Editing a nanobody against a DUF3841 protein

A tryptophan sits on a strand of the target, a DUF3841 domain-containing protein from Lachnospiraceae, in a site rich in aromatic rings and bordered by acidic loops. All structures here are computed, and each edit's effect is inferred from a model's assessment of the interface, not measured.

Target sequence: MKVWTLITRETLRLLQEGIPYYGDKKICPVVDFPYTPGGYSLLVNKMMQTIGFPPDPSAAPIWGYYLYGGENNIPENLDFDNFPEEASVCLTLEVPDRKLLLSDSLMWDSISLGEYIPHGDTPEELDSDYEAYRNADAAKQAFMRVLSWHQVFNIIHSDYVYVHFWEIRKEMIREVLFL

Starting nanobody: QVQLVESGGGLVQPGGSLRLSCAASGSIFSSKVMGWYRQAPGKQRELVAHIPGLGFTNYADSVKGRFTISRDNAKNTVYLQMNSLKPEDTAVYYCNEIRFYGPFGGLSGEGAYQSWGQGTQVTVSS

Numbering runs sequentially along each chain, not by an antibody scheme. At the start, the binder's CDR3 sets P103 against that tryptophan, W63, and F104 against target Y40 and L43. CDR1 meets target Y68 and Y160, while CDR2 reaches target L106 and E115. Every edit is to the binder, and each mutant is compared with its parent, the best design so far.

Q: How does L54F compare with the parent in predicted affinity?

A: It falls short and is dropped. In CDR2, leucine lies against target helix residues L106 and M107, whereas phenylalanine keeps only L106. Binder S31 also leaves target Y160, and binder P103 loses a backbone hydrogen bond to target S112. The ring probably fits this patch less well.

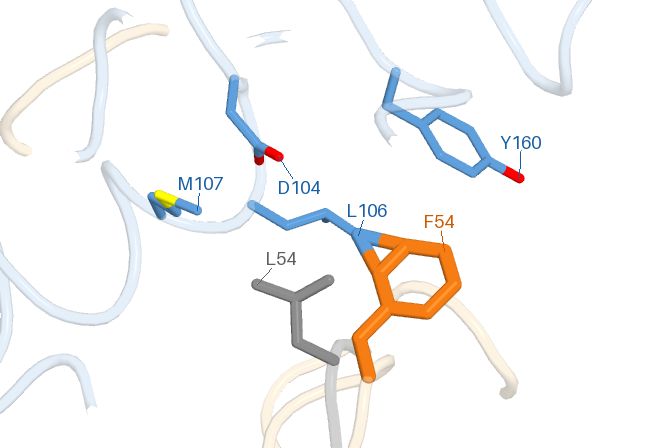
L54F beside target L106, M107 and Y160, with the old side chain gray, the new one orange and target residues blue. Each close-up shows one of several predicted models, with close polar atoms joined by dashes; the discussion ignores those that don't recur across predictions.

Q: Is S27G+G102D+G106Y predicted to be the better binder?

A: No, it is predicted to be far worse, and the parent stays. Originally, CDR1's S27 grazes target D79, while the CDR3 glycines 102 and 106 skim target W63 and I27, respectively. The mutant cannot be placed reliably, so contacts offer no explanation. Replacing two glycines may strain or crowd the loop.

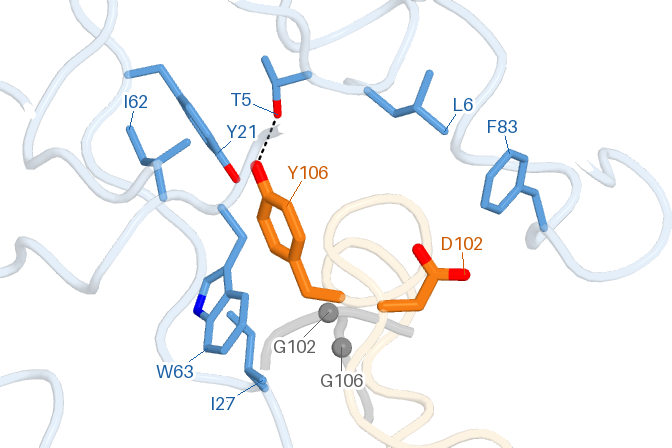
G106Y and G102D, with target L6, I27, W63 and F83.

Q: Is I28D+Y113K predicted to bind more strongly?

A: Yes, it appears to, and it becomes the parent. In CDR1, aspartate keeps isoleucine's contact with target Y68 and adds a hydrogen bond to it. In CDR3, lysine replaces a loosely engaged tyrosine, resting against target N82 and hydrogen-bonding to the backbone of target D81. The backbone of binder G102 also bonds to target Y162. These polar pairings plausibly help, though neither edit is isolated.

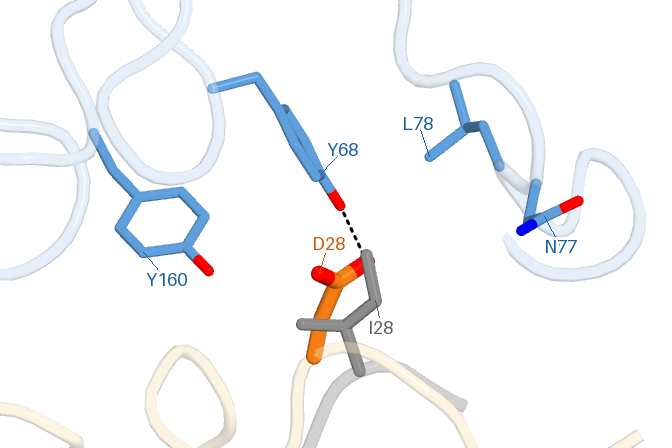
I28D, with target Y68, N77 and Y160.

Q: Would T57I+G102P be expected to bind less well than the parent?

A: No, about as well, so the parent stays. CDR2 position 57 only brushes target Y130 either way. Proline, lacking an amide hydrogen, trades the backbone bond at 102 for packing against target W63 and Y162. The binder moves, and its P103 loses target W108 and Y162, so gains and losses may cancel.

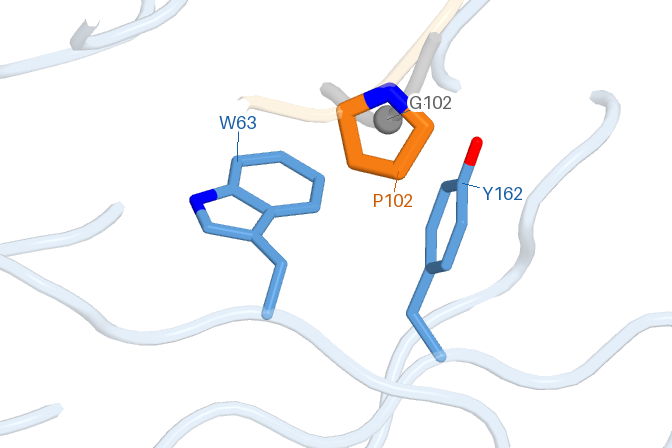
G102P, with target W63 and Y162.

Q: Does D28F+G105W+E110H help or hurt predicted binding?

A: Neither, and it is not kept. Phenylalanine gives up the hydrogen bond to target Y68 but spreads onto target G69, P75, N77 and Y160. In CDR3, tryptophan reaches target I27, G39 and Y40 where glycine had no steady partner, and position 110 stays peripheral. Covering more surface is apparently not enough.

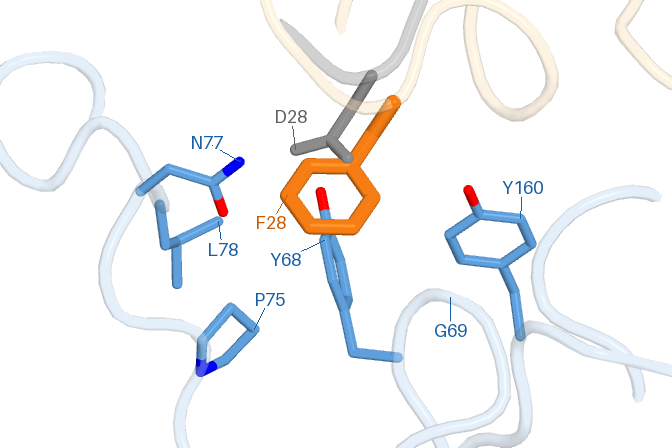
D28F, with target Y68, P75, N77 and Y160.

Q: How does the predicted affinity of Y101L compare with the parent's?

A: It matches closely, and the parent is retained. The CDR3 tyrosine lies along target loop residues N82, F83 and P84, while leucine holds only P84. Binder R99 and K113 gain contacts with the same loop, which may compensate.

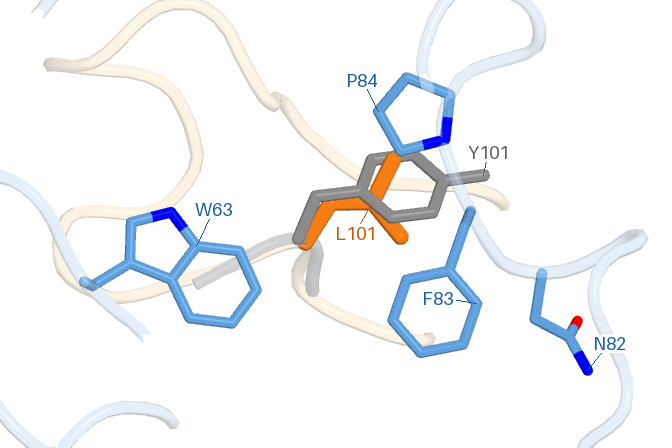
Y101L, with target W63, N82, F83 and P84.

Q: Is G102L+G106L+K113L predicted to be the better binder?

A: No, it is predicted to be much worse and is discarded. Binder L102 meets target W63 and Y162, and binder L106 meets a patch including target L6, I27 and E86. However, the hydrogen bonds from position 102 to target Y162 and from 113 to target D81 vanish. The binder resettles, and its P103 leaves target W108. Lost bonds or a crowded loop could each be responsible.

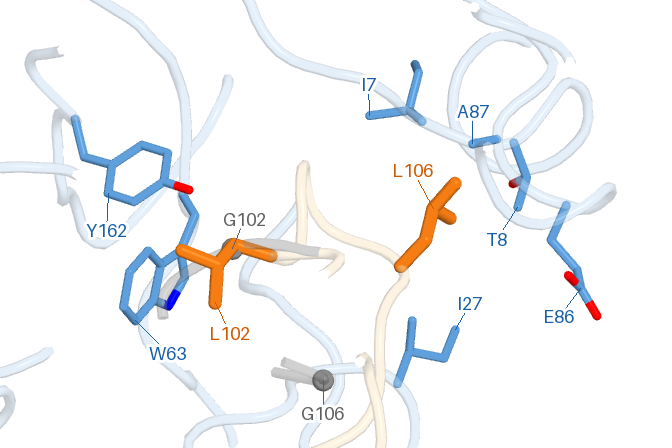
G102L and G106L, with target I27, W63, E86 and Y162.

Q: Is G105A predicted to strengthen binding?

A: No, it appears comparable, and the parent stands. Alanine makes glancing contact with target S112, where glycine had nothing steady. Next door, binder F104 gains target P61 but loses G39 and W108, suggesting a rearrangement without net benefit.

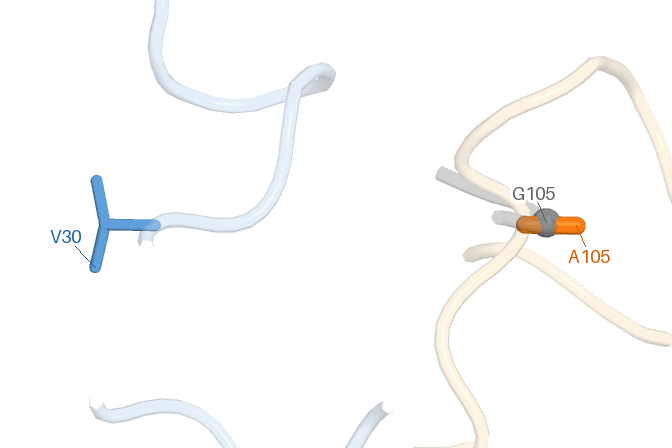
G105A, with target V30.

Q: Would R99H+G111L be expected to bind less well than the parent?

A: No, about equally, and neither CDR3 edit is kept. Histidine swaps arginine's hydrogen bond to target Y65 for one to the backbone of target N82, and leucine finds target V30 from a previously unengaged position. New bonds form elsewhere, but binder G102 loses its bond to target Y162. The contacts do not show why the additions bring no gain.

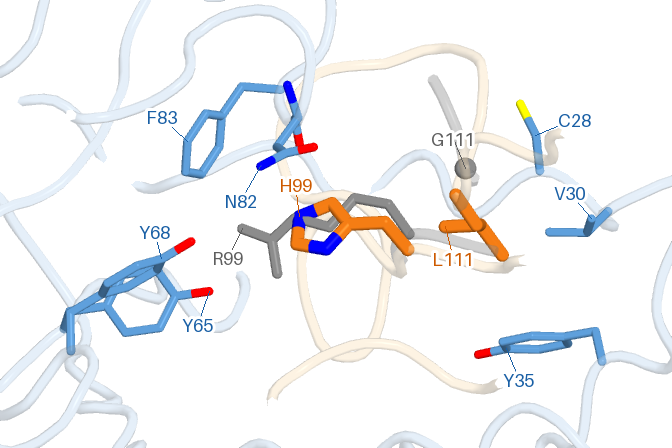
R99H and G111L, with target V30, Y65 and N82.

Q: Does N58K+R99L help or hurt in the model?

A: Neither, so the parent continues. In CDR2, lysine lies against target E115 as asparagine did, with no salt bridge evident. Leucine at 99 exchanges the bond to target Y65 for contact with target N82, again suggesting that this bond is replaceable.

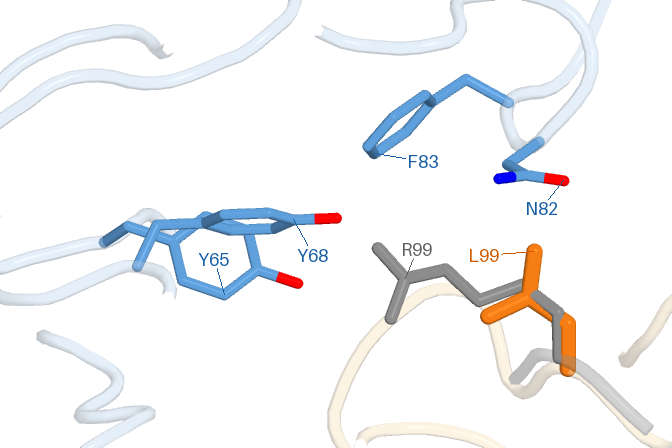
R99L, with target Y65, Y68, N82 and F83.

Q: How does L54G+S108R compare with the parent in computed affinity?

A: It falls far short and is dropped. Glycine loses leucine's hold on target L106 and M107, retaining just a trace of the former, while CDR3 position 108 has no stable partner before or after. The binder repositions, and its V33 leaves target L113. Lost hydrophobic packing is a likely cause, although arginine may contribute.

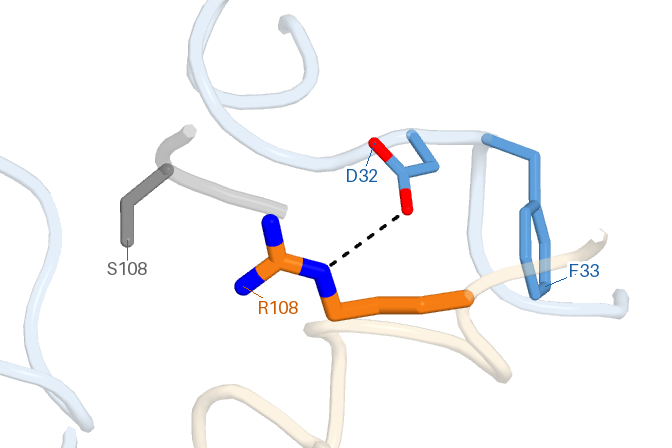
S108R near target D32 and F33, with the old binder laid onto the new pose.

Q: Is S31I predicted to be the better binder?

A: Yes, it is predicted to be better and becomes the parent. The CDR1 serine contacts target Y160, whereas isoleucine spans both Y160 and L106. A branched hydrocarbon seems well suited to bridging that ring and leucine. Binder Q1 and S27 also gain hydrogen bonds to target D81 and D79, respectively.

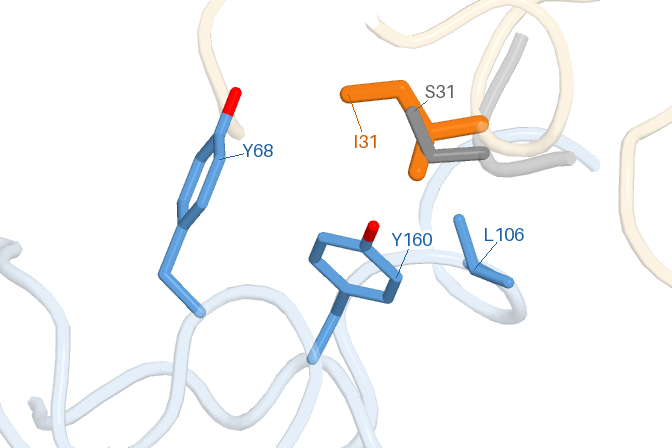
S31I, with target Y68, L106 and Y160.

Q: Is V33K+G105M+L107F predicted to bind more strongly?

A: No, it appears far weaker and is rejected. In CDR1, lysine forms a salt bridge with target E115 but loses valine's contact with target D109. In CDR3, methionine only skims the surface, as glycine did, and phenylalanine gains target P84 while giving up L6, I7 and E86. The bonds from binder Q1 and S27 also disappear. The salt bridge seemingly cannot offset these losses, which cannot be pinned on one edit.

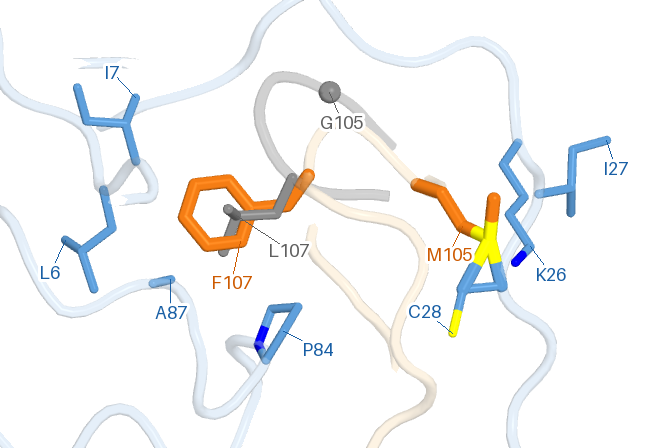
L107F and G105M, with target L6, I27, P84 and A87.

Q: Would P52T+Y101L+G105A be expected to bind less well than the parent?

A: No, it is expected to bind better, and all three edits carry forward. CDR2 position 52 remains in faint contact with target S110 and L113. Leucine at 101 now preserves tyrosine's contacts with target N82, F83 and P84. Position 105, formerly just brushing target W63, forms a backbone hydrogen bond to target S112. As the binder resettles, its K113 bonds to the backbone of target F83, though its G102 loses the bond to target Y162. Y101L and G105A were each neutral in an earlier parent, so the gain may reflect P52T, the combination or the changed background.

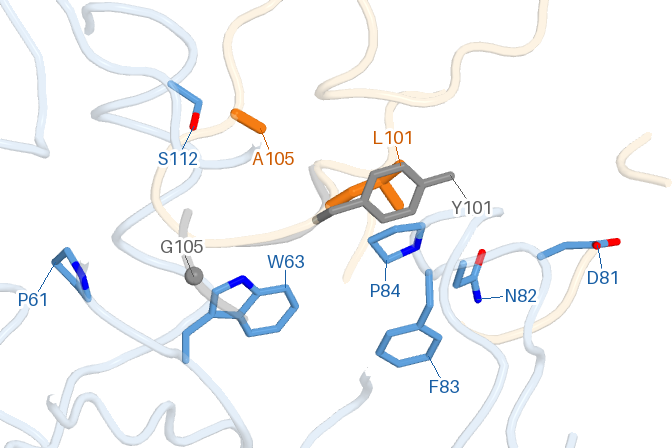
Y101L and G105A, with target W63, N82, F83, P84 and S112.

Q: Does N58D help or hurt predicted binding?

A: Neither, and asparagine stays. Aspartate still rests against target E115, but the hydrogen bond gives way to neighbouring negative charges. The binder adjusts, bringing its I98 and Q114 against target F33, which may offset the repulsion.

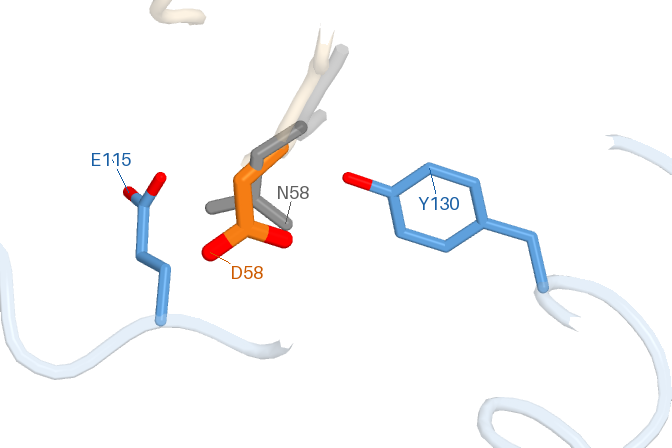
N58D, with target E115 and Y130.

Q: How does N58G compare with the parent in predicted affinity?

A: It falls short and is not kept. Glycine loses the hydrogen bond and nearly all contact with target E115. The binder shifts, parting its V33 from target L113 and its F56 from target I117. Since aspartate was tolerated, as was lysine alongside R99L, having a side chain here probably matters more than its charge.

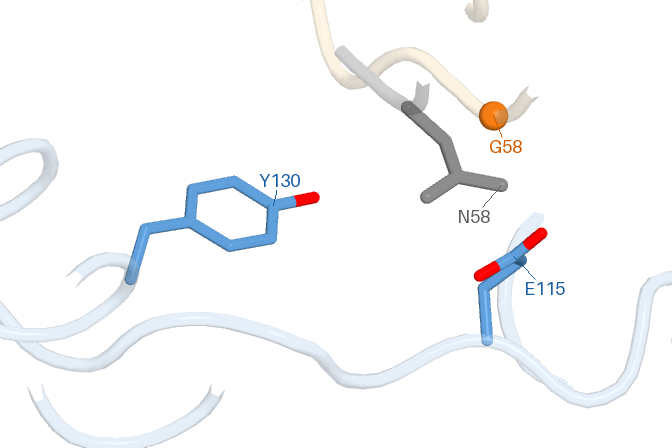
N58G, with target E115 and Y130.

The best design overall is I28D+S31I+P52T+Y101L+G105A+Y113K. It is predicted to bind far better than the starting nanobody, with a confidently modelled interface.

Final sequence: QVQLVESGGGLVQPGGSLRLSCAASGSDFSIKVMGWYRQAPGKQRELVAHITGLGFTNYADSVKGRFTISRDNAKNTVYLQMNSLKPEDTAVYYCNEIRFLGPFAGLSGEGAKQSWGQGTQVTVSS

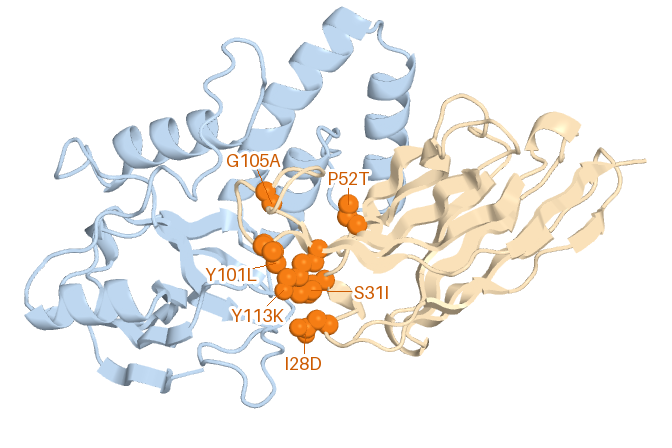
The whole final complex, with the target pale blue, the binder pale orange and side chains that differ from the start as orange spheres.

The predictions favor a hydrophobic centre with polar partners around it. Binder P103 sits among target W63, W108, Y162 and H164, binder F104 against target Y40 and L43, and binder F100 against target L113, although none of these three was varied. Single edits support isoleucine at 31 to bridge target L106 and Y160, leucine over phenylalanine at 54, and a side chain such as asparagine at 58 to meet target E115. Combined edits support aspartate at 28 for target Y68 and lysine at 113 for the target backbone around D81. Threonine at 52, leucine at 101 and alanine at 105 are favored as a set.

The predictions argue against glycine at 58 and, less directly, at 54. They also suggest keeping valine at 33 and leucine at 107, and not replacing both glycines at 102 and 106, though that evidence comes from mutants with several edits. Added bulk or a new salt bridge does not guarantee better predicted binding, especially when existing contacts are lost along the way.